# A helical minibinder against an HxlR-type helix-turn-helix protein

The starting design is a 67-residue minibinder that lays its first helix across a largely hydrophobic face of its target, an HTH hxlR-type domain-containing protein. All structures and binding verdicts here come from computation, not measurement.

Target sequence: MTIYEKGPVCPVATTVNLIGSKWKLLILRELLTKTMRFKELERNIEGISQKMLTQDLRKLEQDGIVIRTVYAEVPPRVEYSLSELGETLRPIIHELRSWGLDYLELEKTQNVPNSK

Starting binder: SFEDDFEDPDEARFFFLLLAYALAAHRARRAGEGPEAEEARREVREYKRQMRETMERMREKRRARAQ

In silico complex, binder last:
Amino acid sequence: MTIYEKGPVCPVATTVNLIGSKWKLLILRELLTKTMRFKELERNIEGISQKMLTQDLRKLEQDGIVIRTVYAEVPPRVEYSLSELGETLRPIIHELRSWGLDYLELEKTQNVPNSK
Amino acid sequence: SFEDDFEDPDEARFFFLLLAYALAAHRARRAGEGPEAEEARREVREYKRQMRETMERMREKRRARAQ
């Protein structure tokens, strides 16, 4: 069941459906730095399973956000990069990162007695 | 689905609000001045408020479990 069953298309909900998972956002973060292979993504995203990475890359590719490129080598080299559409998400990821950095700094200064 | 990624509905709600906030913050930066910018800034403030409320509920749940 979607967030909006039968109502008009909501732009925020559309964006959430496209990139609104922990793993998709972390994949996007990595691909904003450079083109990567599957094992690089798996290594750089702590805690992601191979199954989750495969599923979310497939969804991002289907939605036109990620490009999967297969180079004819032996063995074949497979790389993932952001499409032109995917690159437009950079400012959104930047806002999320900025919020996260501010939150972490706040947690250090305000939670010293309760710090984790 | 989006909500299936979270066991706690408040975590799903917080994540949704964070994305909505980021989208609104981006629009506010692009728009500069005028009615569109004012609307985006109102949305930023409202999403931040709801995020704080949601986070407080999650903290209360954690304290209750620790007792």

One side of the first helix meets the target's Val12, Val16 and Leu25, and the other meets its Ile92, Glu95, Leu96 and Trp99. The binder's N-terminal loop reaches target Gly20, and its second helix also leans on Trp99. Each step mutates the incumbent, the best design so far.

## The first helix and its flanks

Step 1 combines F2L, L18I and Y21W. Binder Phe2 rests on target Val16 and Gly20, Leu18 on target Leu96 and Trp99, and Tyr21 on that same tryptophan. If these mutations are made, predicted binding is poorer. No reliable pose emerges, so the contacts cannot explain the loss.

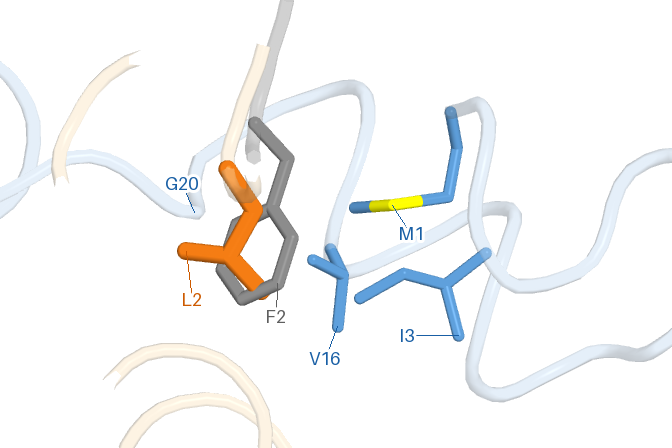
F2L beside target Ile3, Val16 and Gly20, with the old side chain gray, the new one orange and target residues blue. Throughout, dashed lines are the polar contacts of just the one model drawn; a bond that most other predictions lack is treated as absent in the text.

Step 2 pairs D5Y with F16A. Binder Asp5 grazes target Gly20 and Ser21, while Phe16 covers target Ile3, Val12 and Val16. Judged against the incumbent, the pair diminishes predicted binding. The pose is uncertain, perhaps because a methyl group leaves bare the patch that the ring covered.

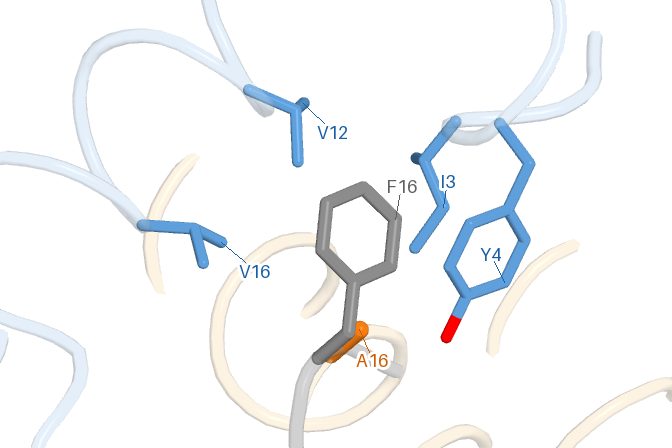
F16A near target Ile3, Val12 and Val16.

Step 3 makes F16I, L19F and Y21L. The binder's Phe16 and Tyr21 sit as before, and its Leu19 lies among target Val16, Leu25 and Leu96. With these included, the binder is expected to underperform the incumbent. It has no dependable placement. All three replacements are hydrophobic, which suggests that shape matters too.

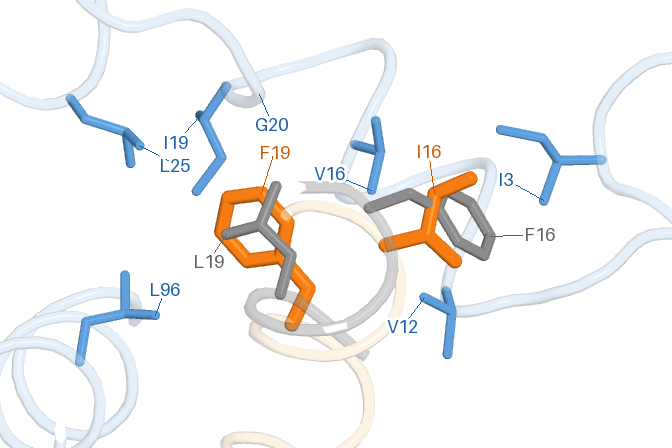
L19F and F16I among target Val12, Val16, Leu25 and Leu96.

Step 4 introduces A20L and A25N. Binder Ala20 just brushes target Val12, and Ala25 lies against target Glu95. For this binder, the pair is predicted to hinder binding, and the docking is unresolved. Leucine may need more room than is available, and asparagine favors a helix less than alanine does.

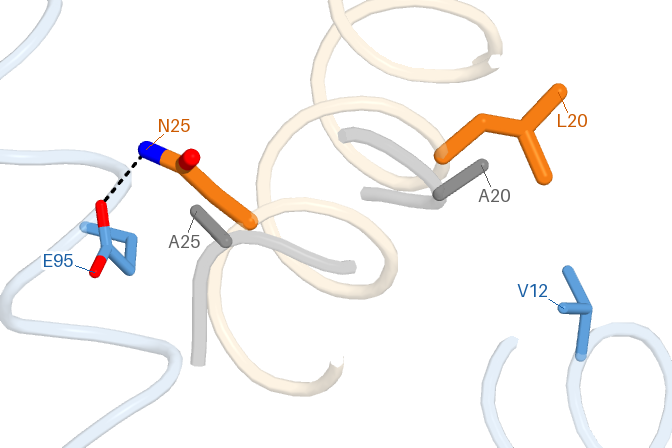
A25N and A20L with target Glu95 and Val12.

Step 5 brings E3I, A20M and L23Q. Binder Glu3 has no lasting contact, Ala20 skims target Val12, and Leu23 nestles against target Val12, Thr15 and Ile92. Relative to the incumbent, this variant is predicted to bind worse, and its pose is unclear. Bulk at position 20 is again suspect, as is an amide in a mostly nonpolar site.

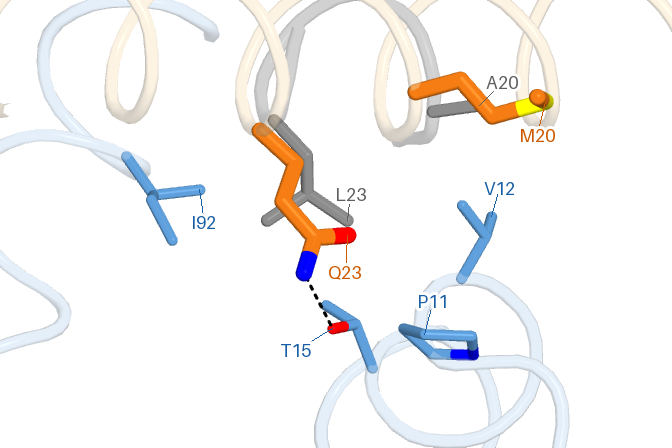
L23Q and A20M near target Val12, Thr15 and Ile92.

## Around target Glu95, Leu96 and Trp99

Step 6 makes R29Y and M51I. Binder Arg29 forms a salt bridge with target Glu95, and Met51 touches target Trp99. If both are mutated, binding is expected to be poorer. No trustworthy complex results. Tyrosine cannot replace the charge pair, and branched isoleucine may fit the indole less readily than flexible methionine.

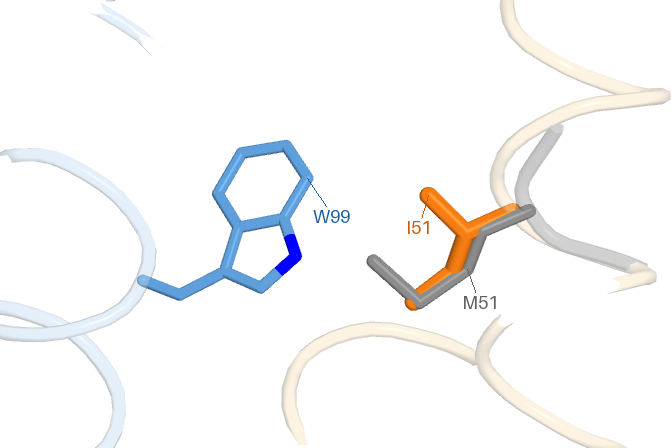
M51I beside target Trp99.

Step 7 joins F16A to A22F. Binder Phe16 spans target Ile3, Val12 and Val16, and Ala22 faces target Leu96. Judged against the incumbent, predicted binding declines, with no settled pose. A ring at 22 could hold the helices apart, though the loss of the ring at 16 may suffice.

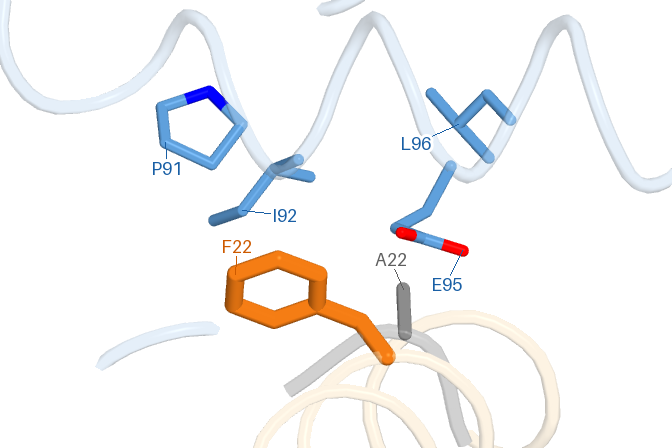
A22F near target Ile92, Glu95 and Leu96.

## The aliphatic patch and the loop at target Gly20

Step 8 combines F15M, F16Y and L18W. Binder Phe15 lies on target Gly20, Ser21 and Leu25, Phe16 on target Ile3, Val12 and Val16, and Leu18 on target Leu96 and Trp99. With these mutations included, the binder is predicted to outbind the incumbent by a wide margin. All three carry forward.

Met15 keeps the partners of the phenylalanine, and Tyr16 keeps target Val12 and Val16. Trp18 spans target Leu25, Leu96 and Trp99 and hydrogen-bonds to the Leu96 backbone, while binder Leu19 trades target Leu25 for Ile19. The indole plausibly fills more space and adds a polar anchor that leucine cannot offer, but the gain belongs to the trio.

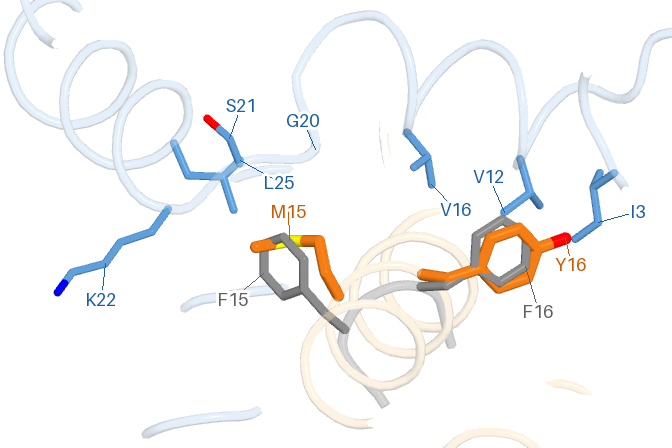
F15M and F16Y with target Val12, Val16, Gly20 and Leu25.

Step 9 makes M15F, H26R and R59L. Binder Met15 covers target Gly20, Ser21 and Leu25, and His26 meets target Pro91 and Ile92. Binder Arg59 hydrogen-bonds to target Tyr103 and pairs with target Glu107. For this binder, the set is predicted to hinder binding severely. The pose becomes uncertain. Leucine can make neither of the arginine's polar bonds, but any of the three could be responsible.

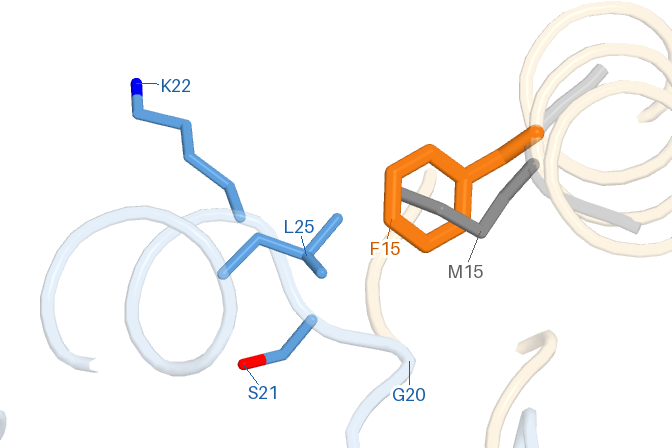
M15F against target Gly20, Ser21 and Leu25.

Step 10 pairs M15L with H26R, again altering the contacts with the target's Gly20 loop and its Pro91 and Ile92. Relative to the incumbent, the variant is expected to bind far worse, and it lacks a credible pose. Unbranched methionine may follow the loop better than leucine, or the arginine shared with step 9 may suit its nonpolar neighbors poorly.

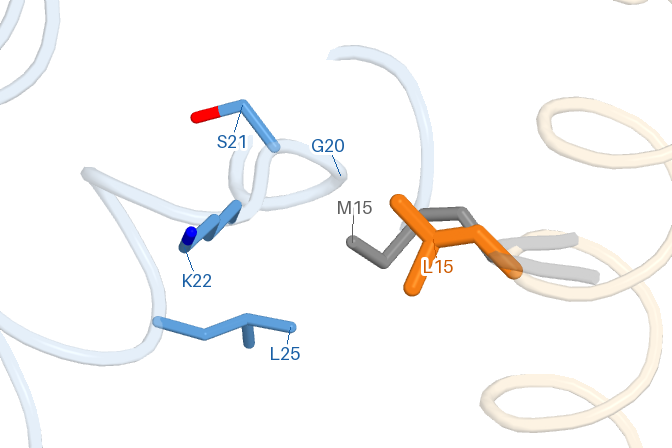
M15L against target Gly20, Ser21 and Leu25.

## The rim and center of the helical face

Step 11 introduces S1G, F14E and Y21Q. Binder Ser1 makes no persistent contact, while Phe14 and Tyr21 both flank target Trp99. If these mutations are made, binding is predicted to be poorer. Gln21 still touches the tryptophan and binder Ala22 gains target Glu95, but Gly1 and Glu14 have no stable partner. Removing two rings from around the indole is a plausible cause.

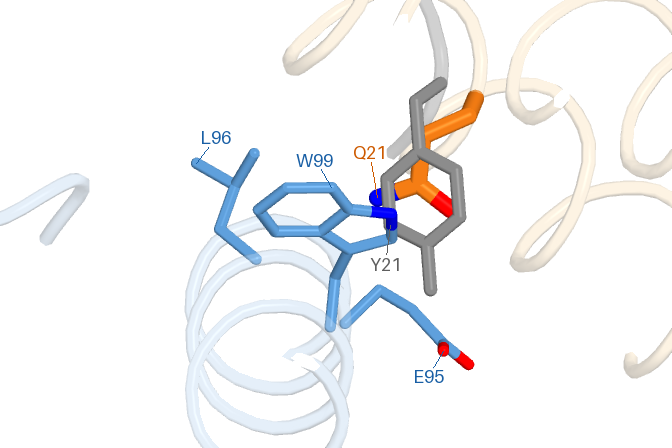
Y21Q near target Glu95, Leu96 and Trp99.

Step 12 combines M15F and L19E. Binder Met15 lies along the target's Gly20 loop, and Leu19 sits among target Val16, Ile19 and Leu96. Judged against the incumbent, predicted binding is greatly diminished. No firm pose is found, and the cost of burying a carboxylate among aliphatic side chains is a likely contributor.

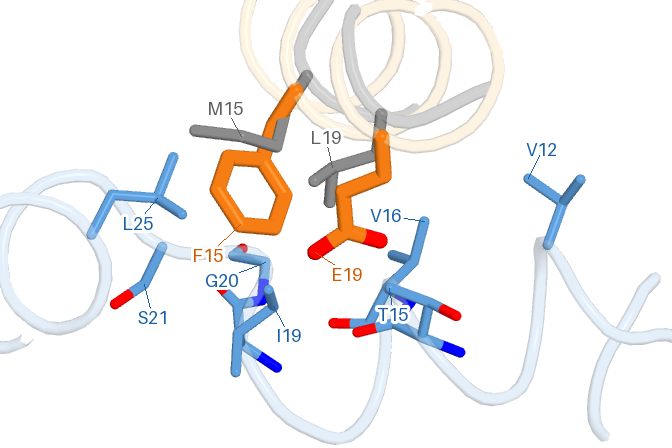
L19E and M15F, laid onto the earlier pose, near target Val16, Ile19, Gly20 and Leu25.

Step 13 makes Y16I, A25Y and R29K. Binder Tyr16 rests on target Val12 and Val16, while Ala25 and Arg29 contact target Glu95, the latter through a salt bridge. With these included, the binder is expected to fall far behind the incumbent. Its placement is unreliable. Lysine preserves the charge, so lost coverage at 16 or crowding at 25 seems more likely.

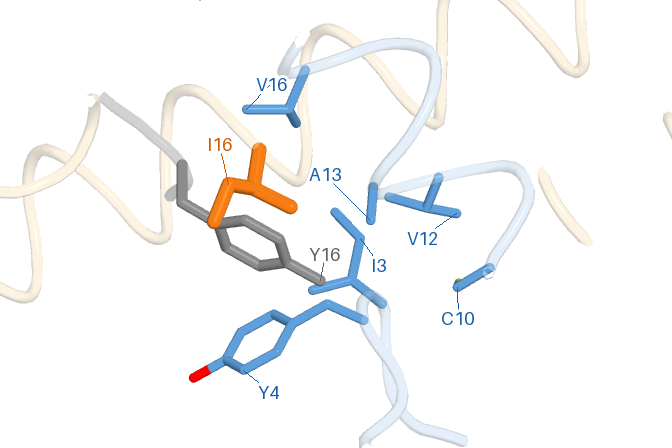
Y16I near target Ile3, Val12 and Val16.

Step 14 brings L19A, L23F and M51S. Binder Leu19 contacts target Val16, Ile19 and Leu96, Leu23 contacts target Val12, Thr15 and Ile92, and Met51 contacts target Trp99. For this binder, the combination is predicted to hinder binding.

Phe23 retains its predecessor's partners, and Ser51 hydrogen-bonds to target Trp99. Binder Lys48 gains a salt bridge to target Asp102, and Arg52 reaches target Leu106. However, Ala19 only grazes the target, binder Met15 loses target Ser21, and Tyr16 loses target Val16. Peripheral gains apparently fail to repay a looser center.

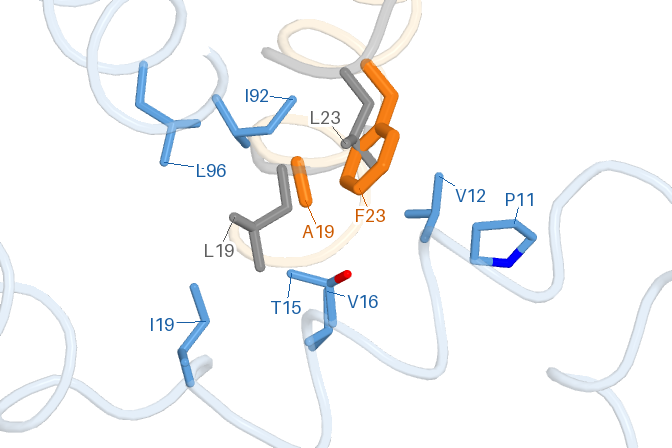
L23F and L19A among target Val12, Val16, Ile92 and Leu96.

## The target's N-terminal surface

Step 15 pairs F2W with A20G. In the incumbent, binder Phe2 touches target Tyr4, Val16 and Gly20, and Ala20 presses on target Val12. Relative to the incumbent, this variant is predicted to bind better, and both mutations carry forward. Trp2 lies on target Val16 and Asn17, Gly20 of the binder scarcely meets Val12, and binder Tyr16 gains target Ala13. Removing the methyl may let the helix settle closer, consistent with steps 4 and 5, although the broader indole could equally be responsible.

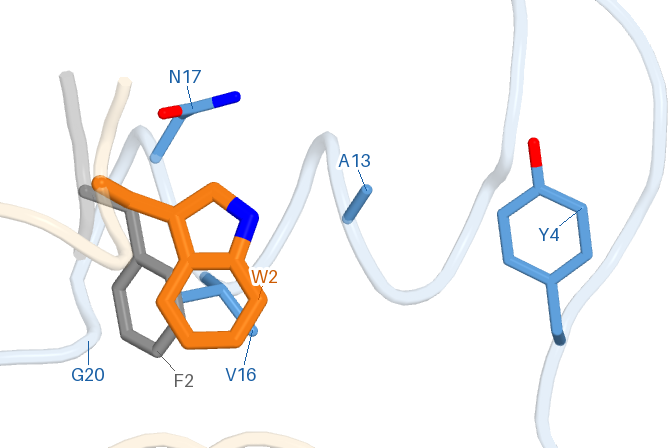
F2W near target Tyr4, Val16, Asn17 and Gly20.

Step 16 makes Y16D and W18M. Binder Tyr16 now covers target Ile3, Cys10, Val12 and Ala13, while Trp18 bridges target Leu25, Leu96 and Trp99. If both are replaced, binding is expected to be much poorer. The pose is unresolved, plausibly because two broad rings are gone and a charge faces a hydrophobic patch.

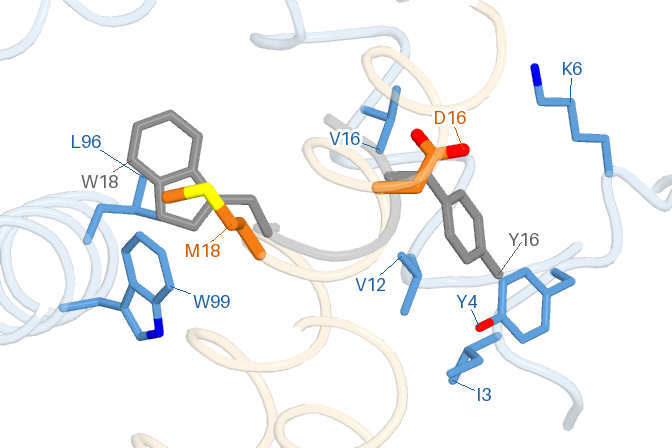
Y16D and W18M with target Ile3, Val12, Leu96 and Trp99.

Step 17 combines W2S, Y16I and E46W. Binder Trp2 lies on target Val16 and Asn17, Tyr16 occupies the patch around target Val12, and Glu46 brushes target Met1. Judged against the incumbent, predicted binding drops sharply, leaving no convincing pose. A tryptophan at the margin seemingly cannot offset two aromatic residues removed elsewhere.

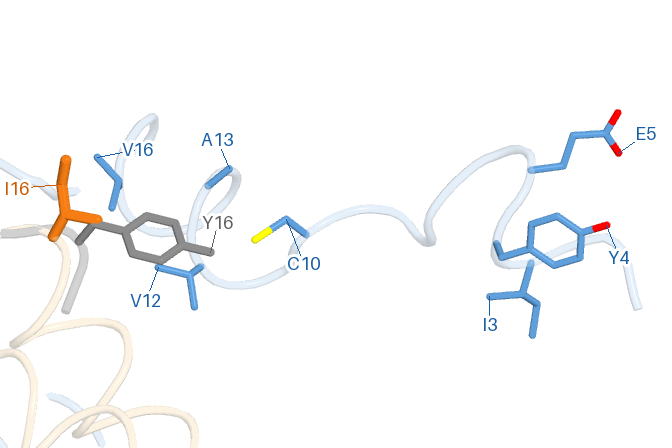
Y16I near target Ile3, Cys10, Val12 and Ala13.

Step 18 introduces M15F, Y16V and H26Y. Binder Met15 contacts the target's Gly20 loop, Tyr16 its Val12 patch, and His26 its Pro91 and Ile92. With these included, the binder is expected to trail the incumbent badly. The docking is uncertain. Valine may lack the necessary reach, but its effect is not separable from the others.

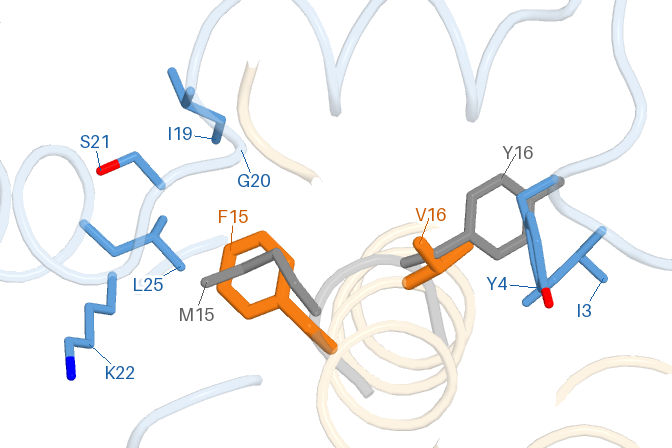
Y16V and M15F near target Ile3, Gly20 and Leu25.

Step 19 pairs Y16I with L23R. Binder Tyr16 and Leu23 share target Val12, with the leucine also touching target Thr15 and Ile92. For this binder, the pair is predicted to hinder binding greatly. No dependable pose remains. Every nonaromatic replacement at 16 accompanies a predicted loss, as does each polar one at 23, although none is tried alone.

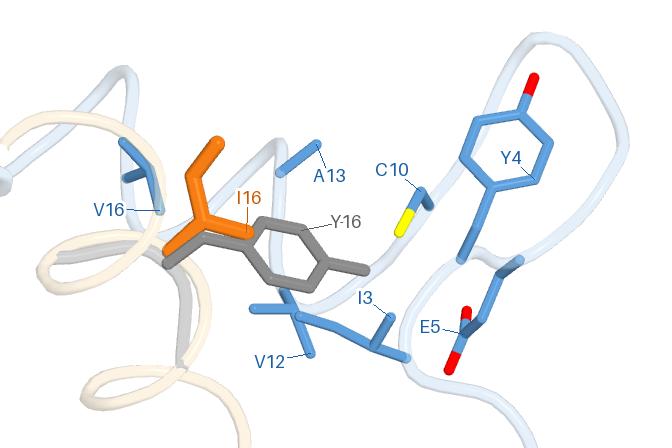
Y16I, laid onto the earlier pose, near target Ile3, Cys10, Val12 and Ala13.

## What the target asks of a binder

The best design is that of step 15, carrying F2W, F15M, F16Y, L18W and A20G. It is predicted to bind far better than the start, with a confidently modelled interface.

Final binder: SWEDDFEDPDEARFMYLWLGYALAAHRARRAGEGPEAEEARREVREYKRQMRETMERMREKRRARAQ

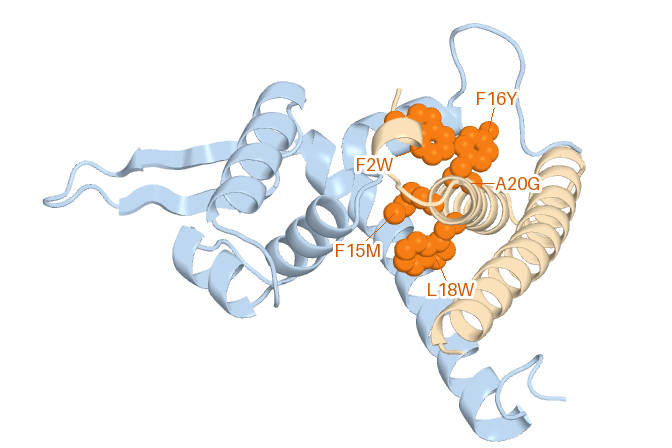
The final complex, with the target pale blue, the binder pale orange and side chains that differ from the start as orange spheres.

Since the mutations come in groups, preferences at single positions are inferences. The predictions favor a hydrophobic helical face with tyrosine at 16 over target Val12 and Ala13, and tryptophan at 18 across target Leu25, Leu96 and Trp99. The backbone hydrogen bond of step 8 is not evident in the final model, so packing is the safer rationale for that indole. Flexible methionine at 15 suits the target's Gly20 loop, leucines at 19 and 23 fill the center, and tryptophan at 2 covers target Val16 and Asn17.

The favored design also surrounds target Trp99 with binder Phe14, Tyr21, Met51 and Met55, keeps His26 against target Pro91 and Ile92, and pairs Arg29 with target Glu95. The predictions weigh against bulk at binder positions 20, 22 and 25, charge at 16, 19 or 23, and trading central packing for contacts at the edge.